Mutating a nanobody against an archaeal thioredoxin family protein

Our target is a thioredoxin family protein from a Thermoplasmata archaeon.

The target sequence: MEKWGAEAFQGNRLDRPGDWGICFLADWCPFCRAYVRVFKKLDGAAPFPLAIADVTDLDSPLWDSFHIDVVPTLVAFRDGKAIWRKDGERMVGLTARDLDELRKALAR

The starting nanobody, numbered sequentially: QVQLVESGGGLVRTGGSLRLSCAASGSDSSIGRVKWYRQAPGLQREWIATILSNGYVKYASSVEGRFTGSRENEETVYLYLNNLEPEDTAVYYCEVYIRGLEEKYWGQGTQVTVSS

Predicted complex (target, then binder):
Amino acid sequence: MEKWGAEAFQGNRLDRPGDWGICFLADWCPFCRAYVRVFKKLDGAAPFPLAIADVTDLDSPLWDSFHIDVVPTLVAFRDGKAIWRKDGERMVGLTARDLDELRKALAR
Amino acid sequence: QVQLVESGGGLVRTGGSLRLSCAASGSDSSIGRVKWYRQAPGLQREWIATILSNGYVKYASSVEGRFTGSRENEETVYLYLNNLEPEDTAVYYCEVYIRGLEEKYWGQGTQVTVSS
Repeated sequence: MEKWGAEAFQGNRLDRPGDWGICFLADWCPFCRAYVRVFKKLDGAAPFPLAIADVTDLDSPLWDSFHIDVVPTLVAFRDGKAIWRKDGERMVGLTARDLDELRKALAR
Repeated sequence: QVQLVESGGGLVRTGGSLRLSCAASGSDSSIGRVKWYRQAPGLQREWIATILSNGYVKYASSVEGRFTGSRENEETVYLYLNNLEPEDTAVYYCEVYIRGLEEKYWGQGTQVTVSS
């Protein structure tokens, strides 16, 4: 599973064609550490590729470009455009169900 | 229409404590991510803490264990400063994302002075 920085993006757009499930993660966040294991397990199950957007650096422009208020945050991209998003919930973060919702968004 | 106000600064002796607040005023706005900075005269601005909208706080190593950030509600966050030292003397600022407006705001700052 690839791990990308801001160089993979142009403003609020992914600089790649096709469908992608991308999770914004920071190494210092406990909910991100818990979710990365779940996210990696589901990589082979999704009909589209998955990647990690690394926002460990609090100075990363991704925090502003995507208006990130919390990590982890899961986003569906289609041909560079964000078409669905789920911010991690208090005390929970993200779950495998959130990836299922992302898959449904991209099925349309 | 949104105004951001830092408050709670003051003069305190070494070992003392203060509670700083960062409050947004204006209708229909809620605070998202908050960054706390401080700046002593003649020095560069120093990042000290980031409070995420879910309440998680990442601290700079210089203040970890002594400072505690928290969210009071959708419009107010606090920074508790404990075991203050003269080196903590600075003007403290919050930088705030207002959810829904996708805009960043800065306050005028609040002065913290720690005497020996």

The structures and binding effects here, however plausible, are predictions rather than measurements.

With T50D in CDR2 and R99L in CDR3, the binder is predicted to grip the target far worse than the starting design. T50 only grazes target L58, and R99 target D69, yet the variant finds no reliable pose. An acid beside a leucine, or losing a positive charge near an aspartate, could be responsible.

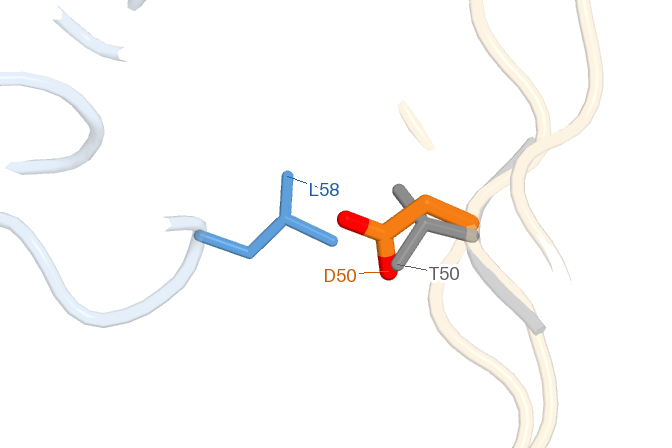
T50D near target L58, with the old side chain gray, the new one orange and target residues blue. In every panel, a dashed line is a polar contact in that particular model; a bond that most other predictions lack is treated as absent in the text.

Predicted binding after S53G in CDR2 and E102N in CDR3 improves, making this variant the incumbent. G53 keeps the backbone hydrogen bond to target D69 but gives up serine's other contacts there, and binder L52 loses target V70. N102 rests against target H67, as the glutamate did. The contacts don't explain the gain; perhaps glycine eases the loop, or shedding an acid suits this acidic patch.

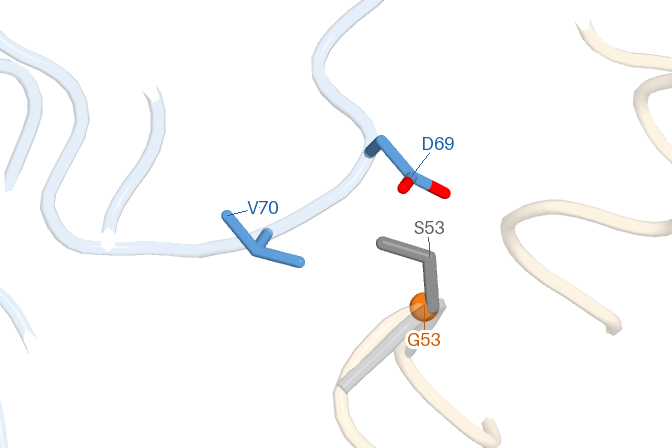
S53G beside target D69 and V70.

If the incumbent takes on N54V and K58L, both in CDR2, its engagement is expected to be severely impaired. N54 lies against target V70 and K58 against target W28. Greasier replacements sound reasonable there, but no convincing complex emerges. Branched valine may distort a turn that asparagine fits.

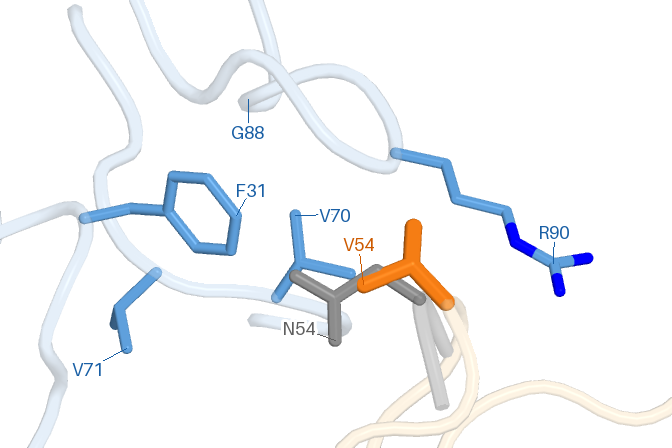
N54V with target F31, V70, V71 and R90.

With R33G in CDR1, plus T50S and Y56H in CDR2, the modelled grip is much weaker. Look at what R33 does on the target: it packs against W63, forms a salt bridge with D64, and hydrogen bonds with I68 and D69. Glycine has no side chain to offer. The variant, which cannot be placed reliably, also shrinks the residue grazing target L58 and replaces the tyrosine covering target W28 and P30, so blame may be shared.

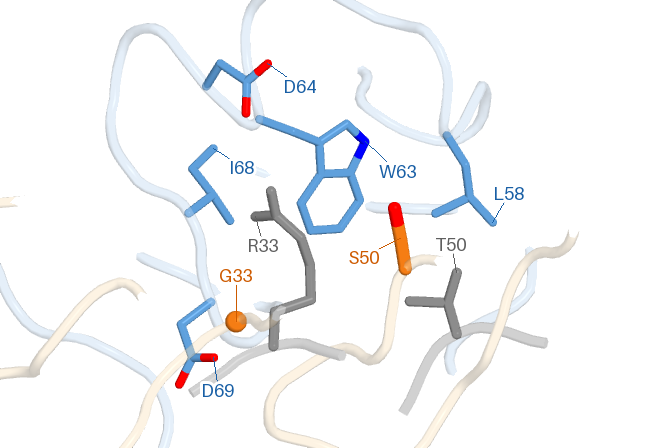
R33G and T50S with target L58, W63, D64, I68 and D69.

After G55D and K58Y in CDR2, computed binding improves, and we have a new incumbent. G55 has no lasting contact, whereas D55 forms a salt bridge with target R90. Y58 keeps lysine's contact with target W28 and adds target L58, as a broad ring well might on a hydrophobic surface. Either mutation could supply the gain.

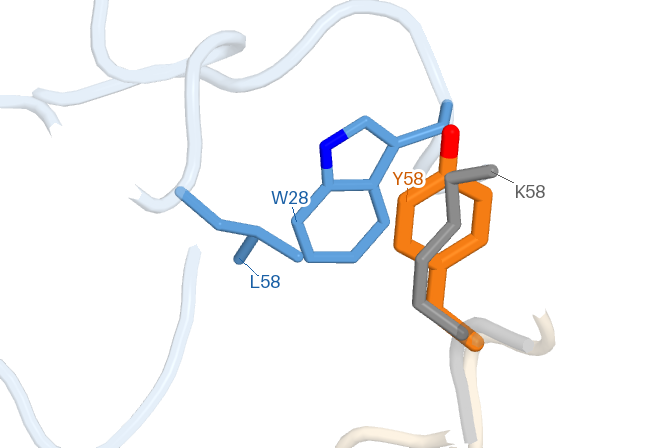
K58Y against target W28 and L58.

Should the binder take on G53Y in CDR2 and N102S in CDR3, we expect greatly impaired engagement. G53 bonds backbone to backbone with target D69, N102 leans on target H67, and the variant has no dependable pose. A tyrosine may not fit where the backbones come so close.

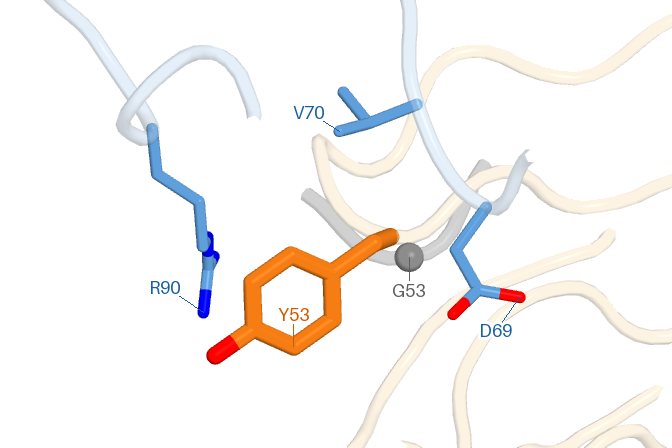
G53Y near target D69, V70 and R90.

With G32A in CDR1 and G53I in CDR2, the predicted grip is far poorer. Both glycines sit by target D69, G32 brushing it and G53 bonding to it. No credible complex forms, which again suggests crowding at position 53, although the alanine may contribute.

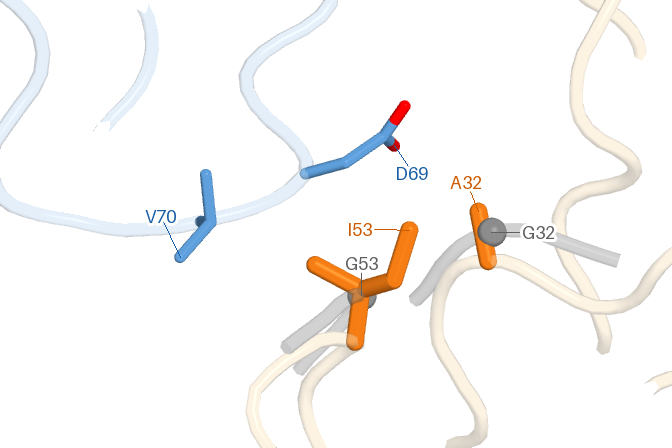
G53I and G32A near target D69 and V70.

Predicted binding after R33K in CDR1 and D55E in CDR2 is sharply reduced. Both mutations preserve charge, yet the placement becomes uncertain. Lysine lacks the flat, branched tip with which R33 can engage target D64 and the nearby backbone, and glutamate may overreach target R90. Geometry seems to matter alongside charge.

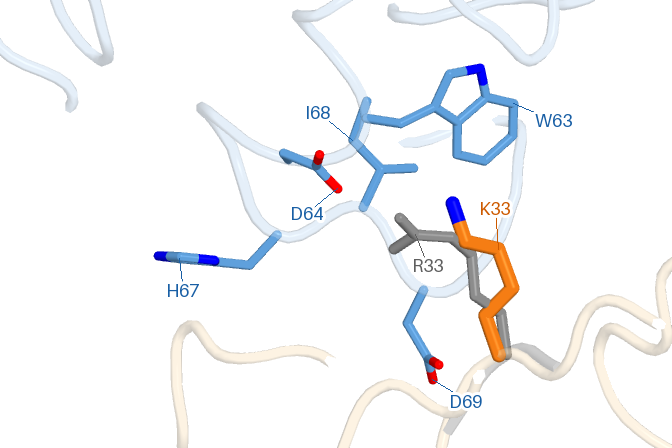
R33K, laid onto the earlier pose, with target W63, D64, I68 and D69.

If we introduce G32N in CDR1, Y58E in CDR2 and K104F in CDR3, modelled engagement is badly impaired. Position 32 grows beside target D69, an acid replaces the ring on target W28 and L58, and K104's salt bridge to target D64 becomes impossible. Any of these could explain the lack of a settled pose.

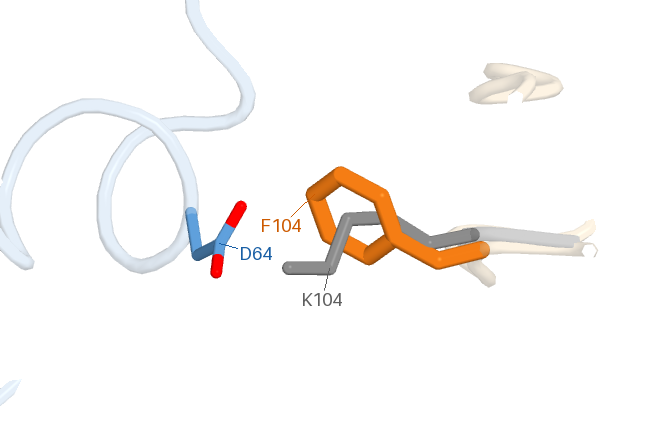
K104F, laid onto the earlier pose, beside target D64.

With R33M in CDR1, D55Q in CDR2 and Y97E in CDR3, the binder is expected to hold much less well. Methionine and glutamine cannot make the salt bridges to target D64 and R90, and glutamate replaces a ring resting on target H67. No trustworthy pose results, perhaps partly because that acid lands near the target's aspartates.

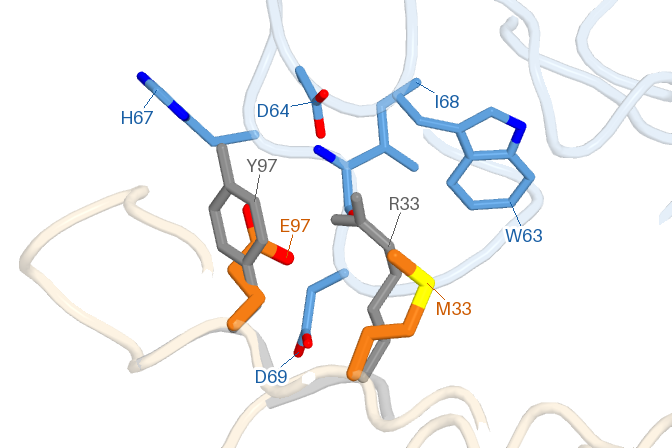
R33M and Y97E, laid onto the earlier pose, with target W63, D64, H67 and D69.

After Y58D in CDR2 and Y97S in CDR3, computed binding falls steeply. Y58 covers target W28 and L58, and Y97 covers target H67. Small polar replacements probably leave these surfaces bare, and the variant finds no clear seat.

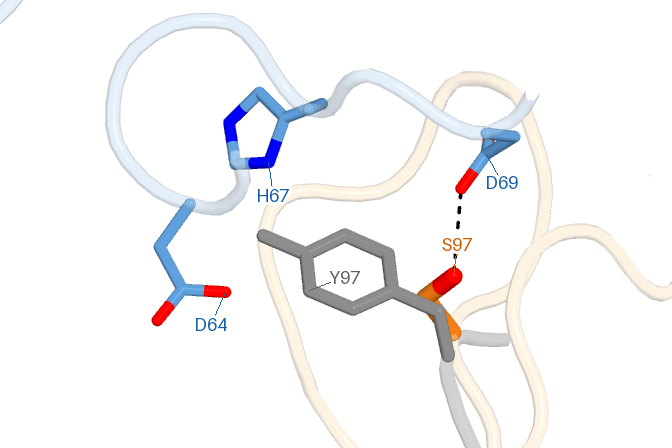
Y97S near target D64, H67 and D69.

If the binder takes on D28G in CDR1, T50V in CDR2 and Y97L in CDR3, its engagement is predicted to be enhanced, and this becomes the incumbent. Binder position 28 makes no steady contact either way. Valine swaps threonine's hydroxyl for a methyl and now packs properly against target L58. L97 keeps target H67 and adds D69. Elsewhere, binder R33 settles against D69 and N102 gains a backbone hydrogen bond to H67, though binder E95 comes near the like charge of target D64. Snugger packing plausibly explains the gain, but we cannot credit a single mutation.

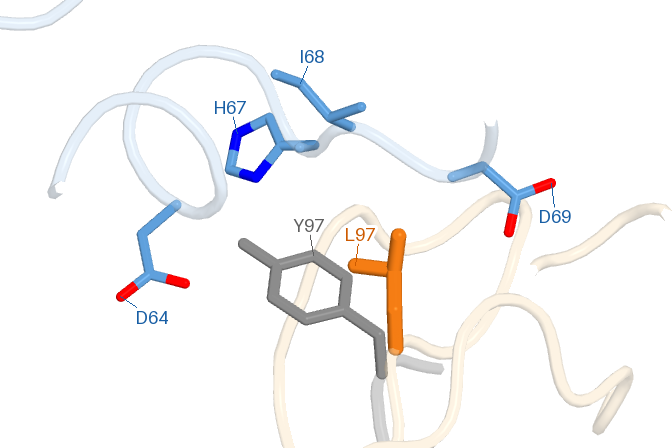
Y97L among target D64, H67, I68 and D69.

With R33Y in CDR1 and L52H in CDR2, the modelled grip is far weaker than the incumbent's. Tyrosine cannot reproduce arginine's salt bridge to target D64, and histidine puts a polar ring where leucine nestles against target W28 and W63. Either could be why the binding position becomes unclear.

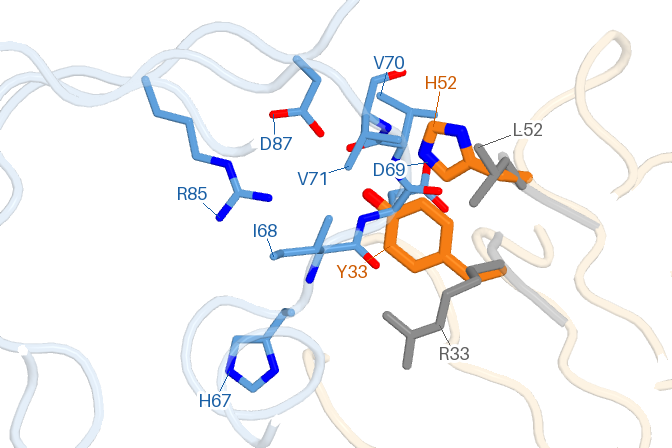
R33Y and L52H, laid onto the earlier pose, with target H67, I68, D69 and V70.

Predicted binding after G32Y in CDR1 and L97R in CDR3 is reduced. Y32, like glycine, only skims target D69. R97 trades leucine's packing on target H67 and D69 for a salt bridge with D64. Binder K35 gains contact with target L58, and W47 and V50 with target W28, but R33 loses its hold on D69 and N54 leaves target R90. The binder seems to shift, at a cost the new salt bridge doesn't repay.

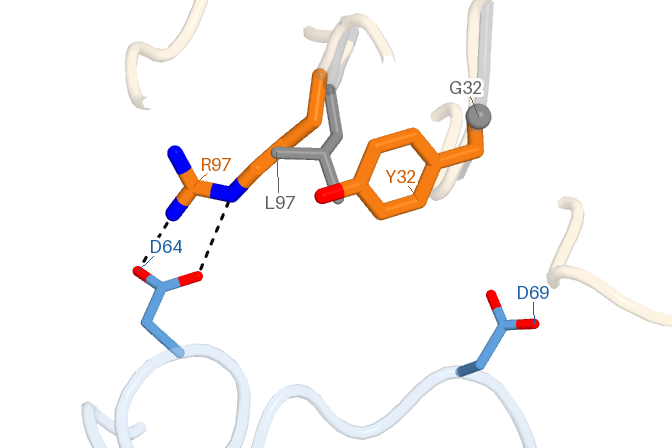
L97R and G32Y with target D64 and D69, the old binder laid onto the new pose.

If the incumbent takes on Y58F in CDR2 and N102L in CDR3, its engagement is expected to be impaired. F58 still packs against target W28 and L58, and L102 keeps both the packing and the backbone hydrogen bond with target H67. These unchanged contacts leave the decline unexplained.

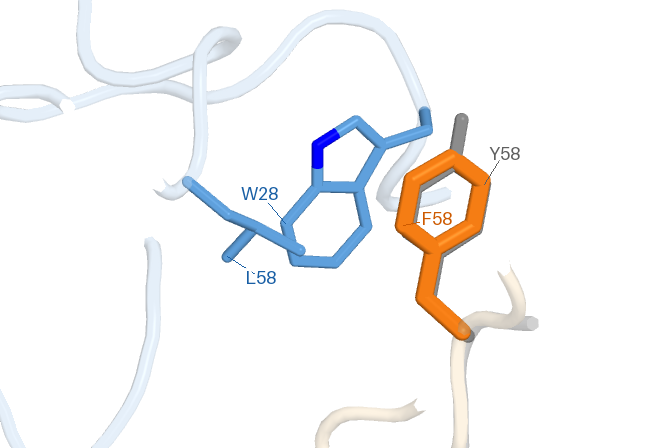
Y58F against target W28 and L58.

With G53D and Y56T in CDR2, the predicted grip is much worse, and no stable placement emerges. Aspartate brings bulk and a like charge to G53's spot beside target D69, while threonine is probably too small to cover target W28 and P30 as tyrosine does.

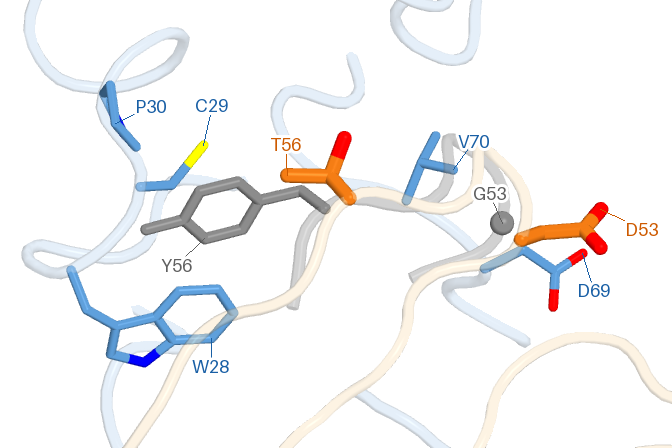
G53D and Y56T with target W28, P30, D69 and V70.

The best design therefore carries D28G, T50V, S53G, G55D, K58Y, Y97L and E102N. It is predicted to bind far better than the start, with moderate confidence in its interface.

Its sequence: QVQLVESGGGLVRTGGSLRLSCAASGSGSSIGRVKWYRQAPGLQREWIAVILGNDYVYYASSVEGRFTGSRENEETVYLYLNNLEPEDTAVYYCEVLIRGLNEKYWGQGTQVTVSS

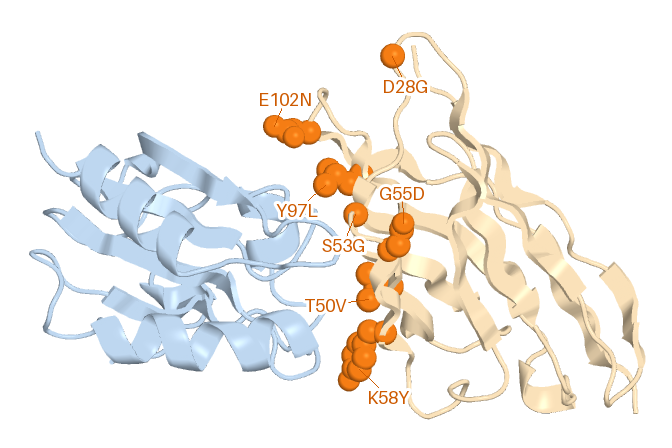
The final complex, target pale blue and binder pale orange, with side chains that differ from the start as orange spheres.

So what does this target want? Since mutations always come in groups, each preference is an inference. On the target's acidic stretch, the predictions favor arginine at binder position 33, engaging W63, D64, I68 and D69, supported by K104 pairing with D64 and R99 with D69. They favor leucine at 97 and asparagine at 102 against target H67, and a short acid, D55, opposite target R90, which binder N54 also touches.

For the hydrophobic patch of target W28, P30, L58 and W63, they favor nonpolar and aromatic cover from binder W47, V50, L52, Y56 and Y58. Glycine is favored at binder position 53, where the backbone meets target D69, and at 32.

The predictions argue against replacing R33, even with lysine, against bulk at 53, and against acids at 50, 58 or 97. An extra salt bridge that costs existing packing does not appear to be a good trade.